Q: The target is an exo-alpha-sialidase from a Chloroflexota bacterium: MRFGTTYFVTAYGTTPDGGRGYVFRSSDGGATWGYAAGIPDAALSVAFVTASRWLQVIVPGQSLETTGAGKTWHLDASDYSQAAPITPEVVFGDASTGYATVRGSIQRTEDGGAHWIMIHTPGVSQPG

The starting nanobody, numbered sequentially along its chain, is: QVKLEESGGGLVQAGRSLRLSCAASEHTSNIDYMGWFRQAPGKERESVAVILWDNGSTSYADSVKGRFTISRDNAKKTLYLQMNSLKPEDTAVYYCAANLGGKGGFDSWGQGTQVTVSS

Modelled complex:
């Protein structure tokens, strides 16, 4: 994820105690990278809303949130829900607007992840 | 194999209390977060309360705020739900669920315990 010349990536490793997730940050356009923070749910991607605010969407109806670039994490209520038994992919285009996708359904938030609405998706049809 | 075992459900009159327990198996090495969910007949399963295991941060459904309290005992690997001022609308099967470090999200679920609140 990119905010000007600041980049974030997630990396995952295993230990005797189970999986771990890490965020690394570059402040020089990806030339060098340093450790930034640990991740509360190692099996989930991190949605980077701003350089300091990150989410992991937990289905049903919860998010893990940091507002301090991973220093601490808190639970946040969210009205996000989905029928599929897998976690969504979540991407934010700015601090307010984001999209969650799972199996061809798309939901949008315009308030940073607290409220989500279903976007009408045309039926996916195979070309040819 | 990881198991979640709920207990404490039953039939109770409105206005009274119940305490649910959920024990994670002893060989569980990681708990990232756990929660209680419920499903009434003909309704979708809904989140009731969730707790982050390491720092104790909680979230509650609006319908139970002020009446229900989620808590945990890390030494016993046990999750609790104190349910006060019960209402007939709280009637449901209650499920314990956890993220135990596998597939992300609530990846482990108990079999459920029935709570029935009579008016």
């Amino acid at each position: 994820m990119r905010f000007g010349t600041t980049y974030f990536v997630t990396a995952y490793g295993t230990t005797p105690d189970g999986g771990r997730g890490y965020v690394f940050r570059s402040s020089d356009g990806g030339a060098t990278w340093g450790y930034a923070a640990g991740i509360p749910d190692a099996a989930l991607s991190v949605a980077f809303v701003t350089a300091s605010r990150w989410l992991q969407v937990i289905v049903p109806g919860q998010s893990l949130e940091t507002t301090g670039a991973g220093k601490t994490w808190h639970l946040d209520a969210s009205d996000y829900s989905q029928a599929a038994p897998i976690t969504p992919e979540v991407v934010f285009g700015d601090a307010s607007t984001g999209y969650a996708t799972v199996r061809g359904s798309i939901q949008r938030t315009e308030d940073g992840g607290a409220h989500w609405i279903m976007i009408h998706t045309p039926g996916v049809s195979q070309p040819g | 194999q990881v198991k979640l075992e709920e207990s404490g459900g039953g039939l109770v009159q409105a206005g009274r209390s119940l305490r649910l327990s959920c024990a994670a198996s002893e060989h569980t090495s990681n708990i990232d977060y756990m929660g209680w969910f419920r499903q009434a007949p003909g309704k979708e399963r809904e989140s009731v309360a969730v707790i982050l295991w390491d720092n104790g941060s909680t979230s509650y459904a609006d319908s139970v705020k002020g009446r229900f309290t989620i808590s945990r005992d890390n030494a016993k690997k046990t999750l609790y739900l104190q349910m006060n001022s019960l209402k007939p609308e709280d009637t449901a099967v209650y499920y314990c669920a956890a993220n135990l470090g596998g597939k992300g999200g609530f990846d482990s679920w108990g079999q459920g315990t029935q709570v029935t609140v009579s008016s």

A: All structures and binding effects here are computed, not measured.

Q: What does phenylalanine in place of the binder's Tyr33 do?

A: It is expected to hurt. This CDR1 tyrosine rests against the target's Asp41, Ile58 and Leu64 and hydrogen-bonds to that aspartate. Phenylalanine keeps the ring but lacks the hydroxyl, which may be why the candidate has no reliable pose.

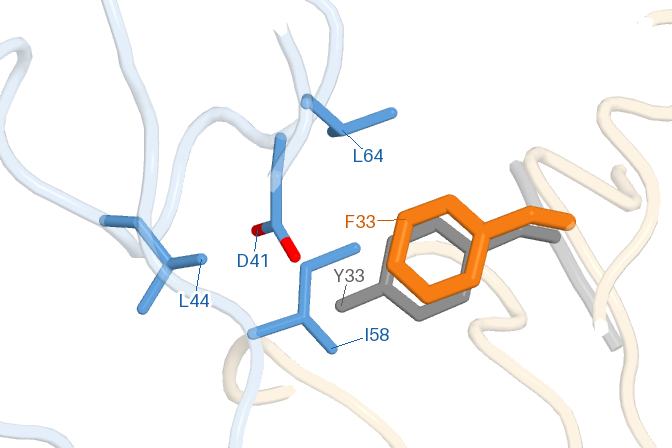
Phenylalanine (orange) in place of Tyr33 (gray), with target residues Asp41, Ile58 and Leu64 (blue). Each close-up shows one of several predicted models, with close polar atoms joined by dashes; the description keeps to bonds found in a majority of the models.

Q: And tyrosine in place of Phe106, in CDR3?

A: Little change is expected, so phenylalanine stays. Both rings lie against the target's Ile58. Tyrosine also reaches target Pro60, to no evident benefit.

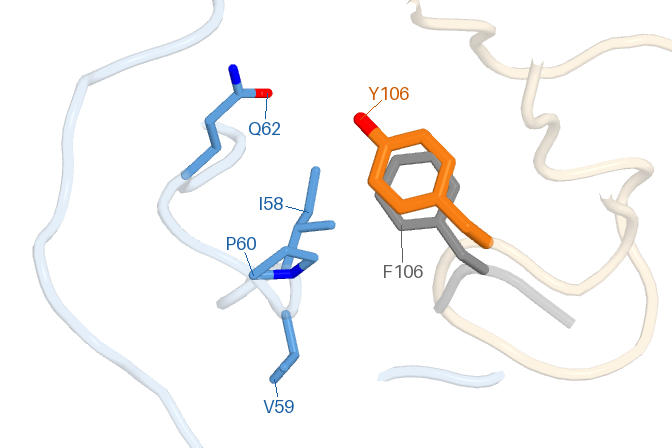
Tyrosine in place of Phe106, with target Ile58 and Pro60.

Q: How about lysine in place of the binder's Tyr33?

A: The calculation strongly disfavors it and cannot place the binder with confidence. Lysine could in principle pair with the target's Asp41, but its flexible chain probably covers target Ile58 and Leu64 poorly.

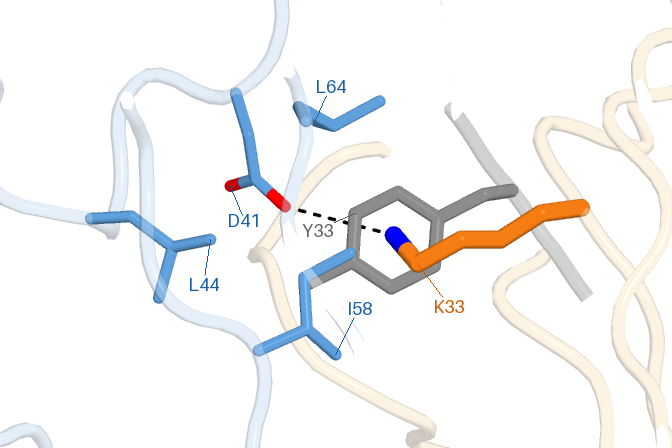
Lysine in place of Tyr33, with target Asp41, Ile58 and Leu64.

Q: What about threonine in place of Ser29, in CDR1?

A: The calculation is indifferent, and serine is kept. Either residue only grazes the target's Asp17, so the extra methyl group seems to have little to act on.

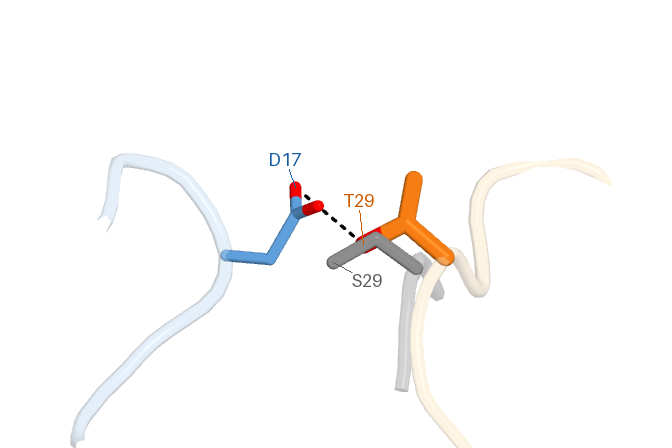
Threonine in place of Ser29, with target Asp17.

Q: Suppose CDR3 takes both threonine in place of Asn99 and leucine in place of Gly104?

A: The pair is expected to hurt. In the running best, Asn99 hydrogen-bonds to the target's Asp41, while Gly104 skims target Asp41, Ala43 and Leu44. The candidate's pose is uncertain. A disturbed bond or a crowded loop could be responsible, but neither mutation can be blamed alone.

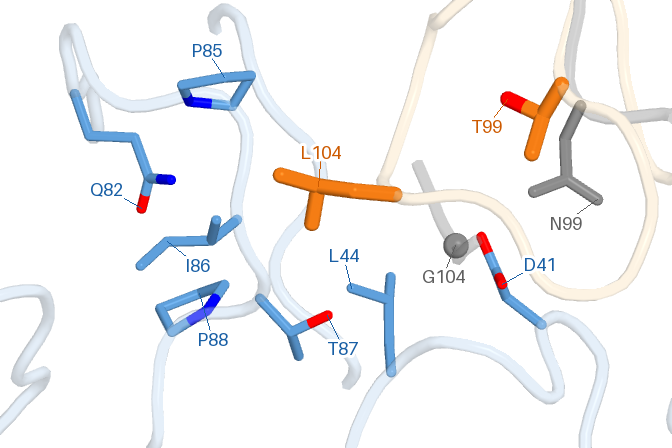
Threonine in place of Asn99 and leucine in place of Gly104, with target Asp41, Leu44 and Thr87.

Q: How does asparagine in place of the binder's Tyr33 fare?

A: It is heavily disfavored, and no dependable complex emerges. Asparagine can form hydrogen bonds, but is probably too short to bridge the target's Asp41 and the hydrophobic surface beside it as tyrosine does.

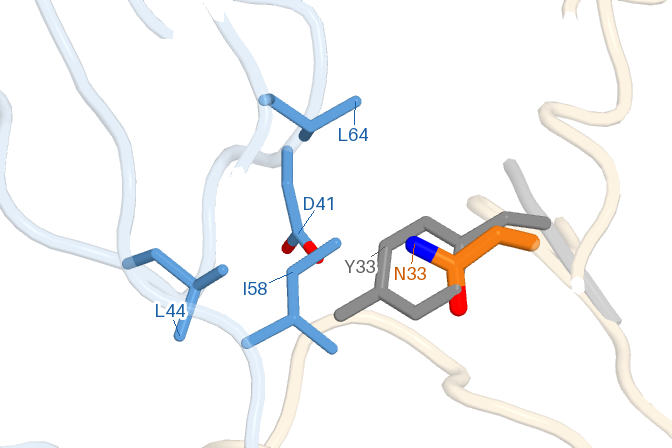
Asparagine in place of Tyr33, with target Asp41, Ile58 and Leu64.

Q: In CDR2, what comes of isoleucine in place of Ser57?

A: The calculation disfavors it. Serine hydrogen-bonds to the backbone of the target's Leu75. The candidate's contacts are unresolved, but a bulky, branched side chain without a hydroxyl may not suit so close an approach.

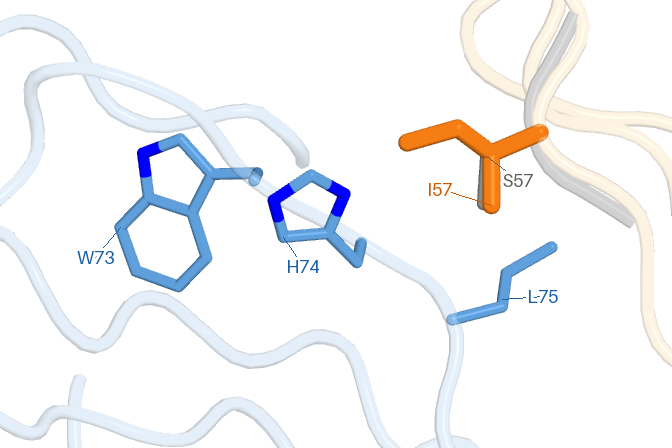
Isoleucine in place of Ser57, overlaid on the earlier design's pose, with target Trp73, His74 and Leu75.

Q: And glutamate in place of Leu52, in the same loop?

A: That is expected to hurt badly. Leucine nestles against the target's Leu64, His74 and Leu75, whereas the candidate finds no convincing fit. Burying a charge on this largely hydrophobic patch is probably costly.

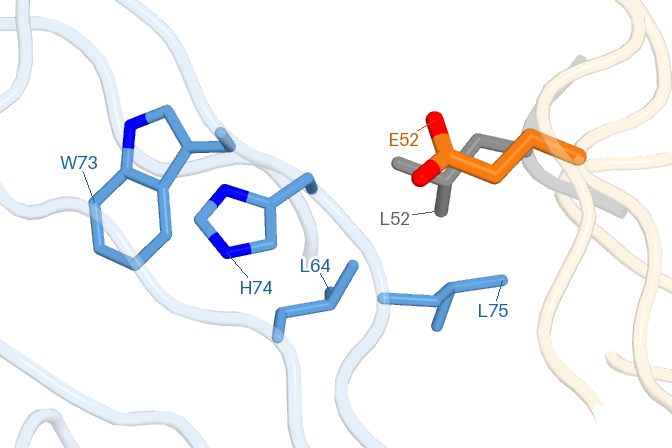
Glutamate in place of Leu52, with target Leu64, His74 and Leu75.

Q: What if the binder has arginine in place of Tyr33, together with leucine in place of Thr58?

A: The pair is expected to be about neutral and is not carried forward. Arginine gives up tyrosine's contact with the target's Leu64, but still lies against target Ile58 and Asp41, forming a salt bridge with the latter that may compensate. Position 58, in CDR2, hardly meets the target's Leu75 with either side chain. The separate effects are unknown.

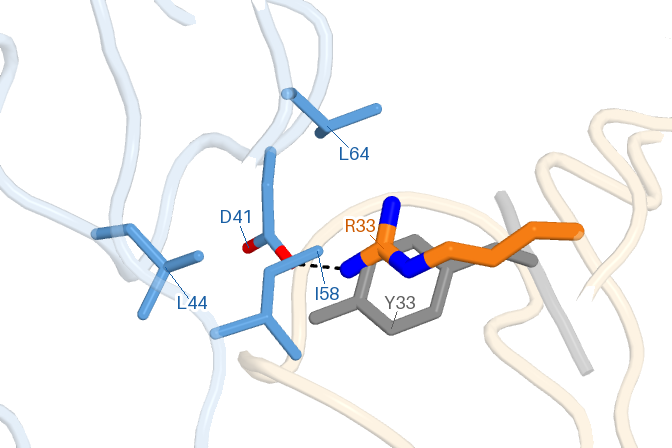
Arginine in place of Tyr33, with target Asp41, Ile58 and Leu64.

Q: What about methionine in place of Ser59 in CDR2, with serine in place of Asn99 in CDR3?

A: This candidate is favored by the calculation and becomes the running best. Ser59 hydrogen-bonds to the target's Gln62, while methionine instead stretches along target Leu75, Asp76 and Ala77. Serine at 99 preserves the hydrogen bond to the target's Asp41. The added packing is a plausible source of the gain, though either mutation could contribute.

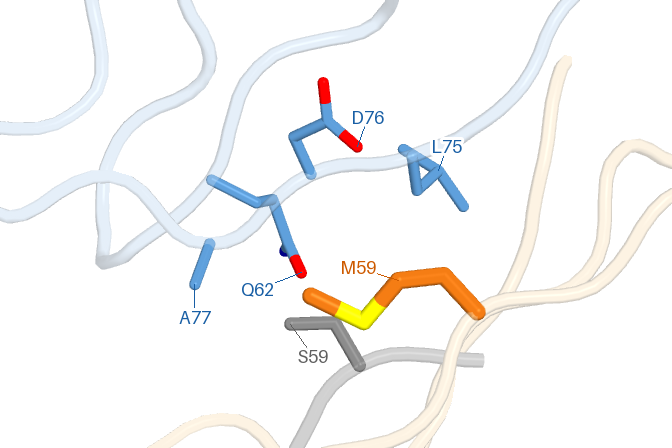
Methionine in place of Ser59, with target Gln62, Leu75, Asp76 and Ala77.

Q: On that background, what does serine in place of the binder's Leu52 do?

A: It is expected to hurt a great deal. Leucine now sits against the target's Leu64, Trp73 and Leu75, and with serine the binder's placement becomes doubtful. Since both glutamate and an uncharged polar residue fare poorly, lost hydrophobic packing is the likely common cause.

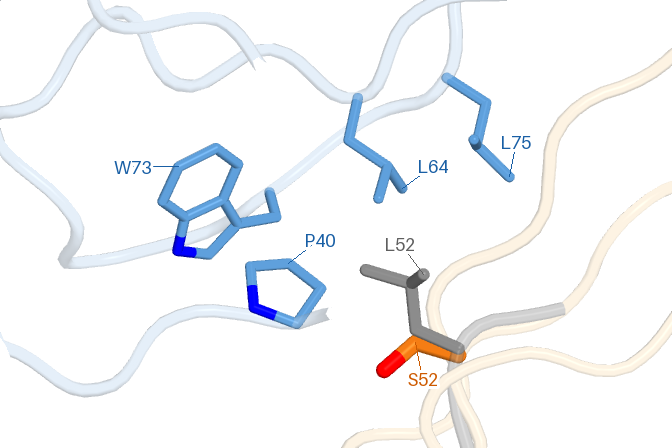
Serine in place of Leu52, overlaid on the earlier design's pose, with target Leu64, Trp73 and Leu75.

Q: And histidine in place of Val50, in CDR2?

A: It is disfavored. Valine tucks against the target's Gln62 and Leu75. Histidine yields no trustworthy pose, perhaps because its ring is too large or too polar for that space.

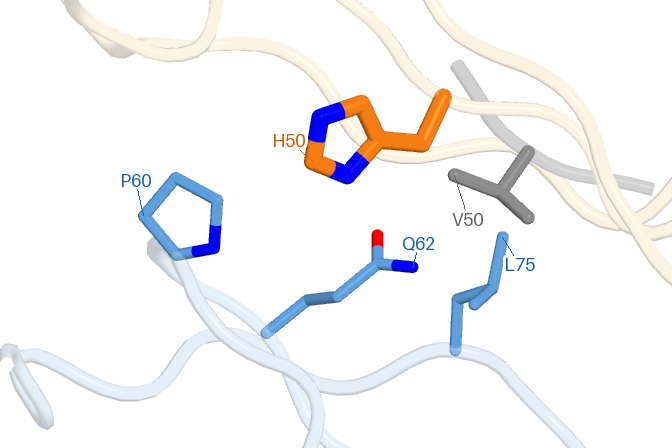
Histidine in place of Val50, with target Pro60, Gln62 and Leu75.

Q: How does isoleucine in place of Asp32, in CDR1, turn out?

A: It is expected to help, and it joins the running best. The binder's aspartate holds a negative charge near the target's Asp41, which is also negative. Isoleucine instead rests on target Pro40 and Asp41, so it probably both relieves repulsion and adds packing.

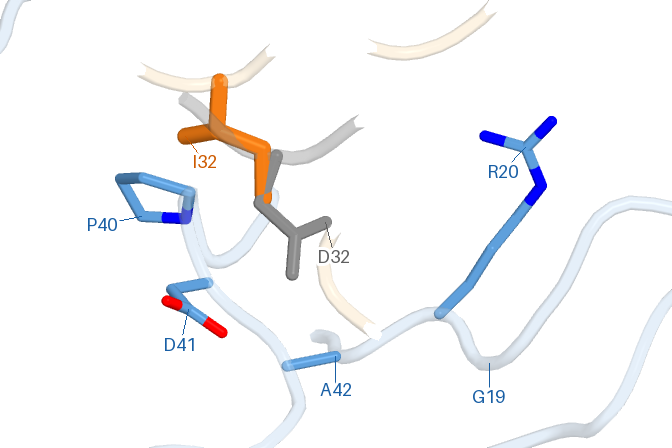
Isoleucine in place of Asp32, with target Pro40 and Asp41.

Q: What about leucine in place of the binder's Met59?

A: The calculation favors it, so it is carried forward. In the running best, methionine touches the target's Gln62, Asp76 and Ala77, and leucine keeps only Asp76 and Ala77. The contacts do not explain the gain, though a less flexible side chain may cost less to hold still.

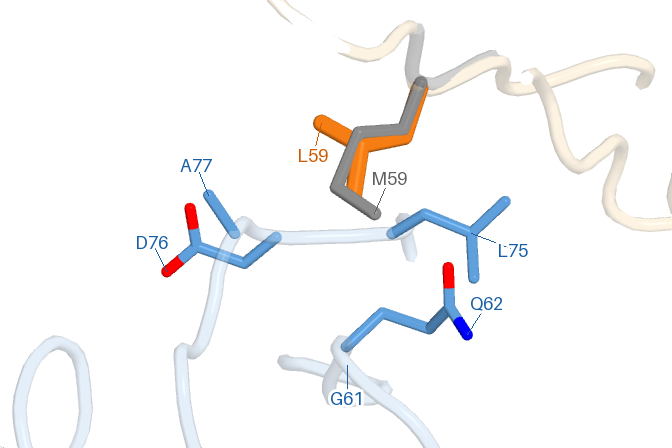
Leucine in place of Met59, with target Gln62, Asp76 and Ala77.

Q: What happens with tryptophan in place of the binder's Tyr33?

A: It is strongly disfavored. Tyrosine still hydrogen-bonds to the target's Asp41 and covers target Ile58 and Leu64, while the candidate has no settled pose. The larger indole, with its donor in a different spot, probably cannot do both jobs.

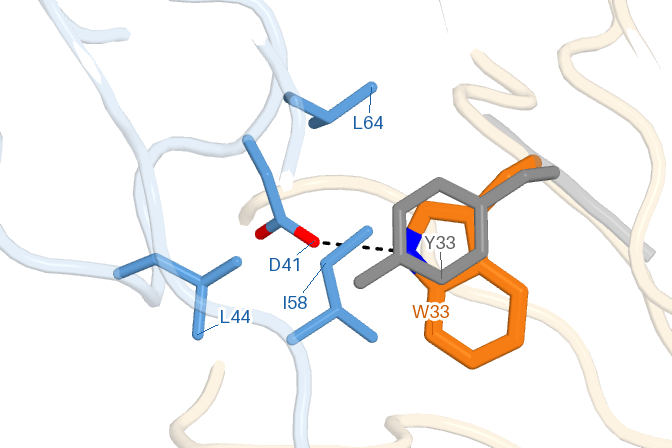
Tryptophan in place of Tyr33, with target Asp41, Ile58 and Leu64.

Q: And leucine in place of the binder's Phe106?

A: This mutation is expected to hurt. Phenylalanine presses against the target's Ile58 and Gln62, but leucine only brushes target Ile58, Val59 and Pro60. Given that tyrosine is tolerated, the position seems to need the reach of an aromatic ring.

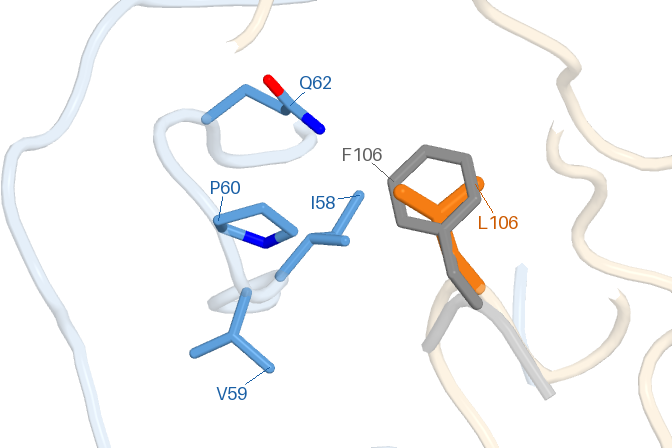
Leucine in place of Phe106, with target Ile58, Val59, Pro60 and Gln62.

Q: Which design is best overall?

A: It has isoleucine in place of Asp32, leucine in place of Ser59 and serine in place of Asn99. The calculation strongly favors it over the start and is confident of its interface.

Its sequence is: QVKLEESGGGLVQAGRSLRLSCAASEHTSNIIYMGWFRQAPGKERESVAVILWDNGSTLYADSVKGRFTISRDNAKKTLYLQMNSLKPEDTAVYYCAASLGGKGGFDSWGQGTQVTVSS

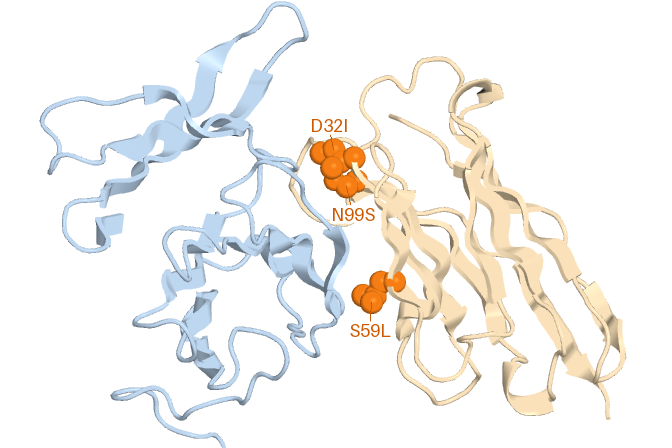
The final complex, with the target pale blue, the binder pale orange and side chains that differ from the start as orange spheres.

Q: What does this target want from a binder?

A: The predictions favor hydrogen-bond donors around the target's Asp41, supplied by the binder's Tyr33, Ser99 and Gly105 backbone, with nonpolar isoleucine preferred to aspartate at 32. Position 33 seems to need both a well-placed polar group and packing on the target's Ile58. Only arginine, seen alongside another mutation, matches tyrosine there.

They also favor aliphatic side chains at binder positions 50, 52 and 59, around the target's Leu64 and its Trp73 to Ala77 stretch, along with a small polar residue at binder position 57 and an aromatic ring at 106. The binder's Phe37, Ser47 and Asn55 make contacts too, but their preferences are unexplored.

By these predictions, the things to avoid in the binder are negative charge at 32, polar residues at 52, added bulk at 50 or 57, loss of the ring at 106, and phenylalanine, lysine, asparagine or tryptophan at 33.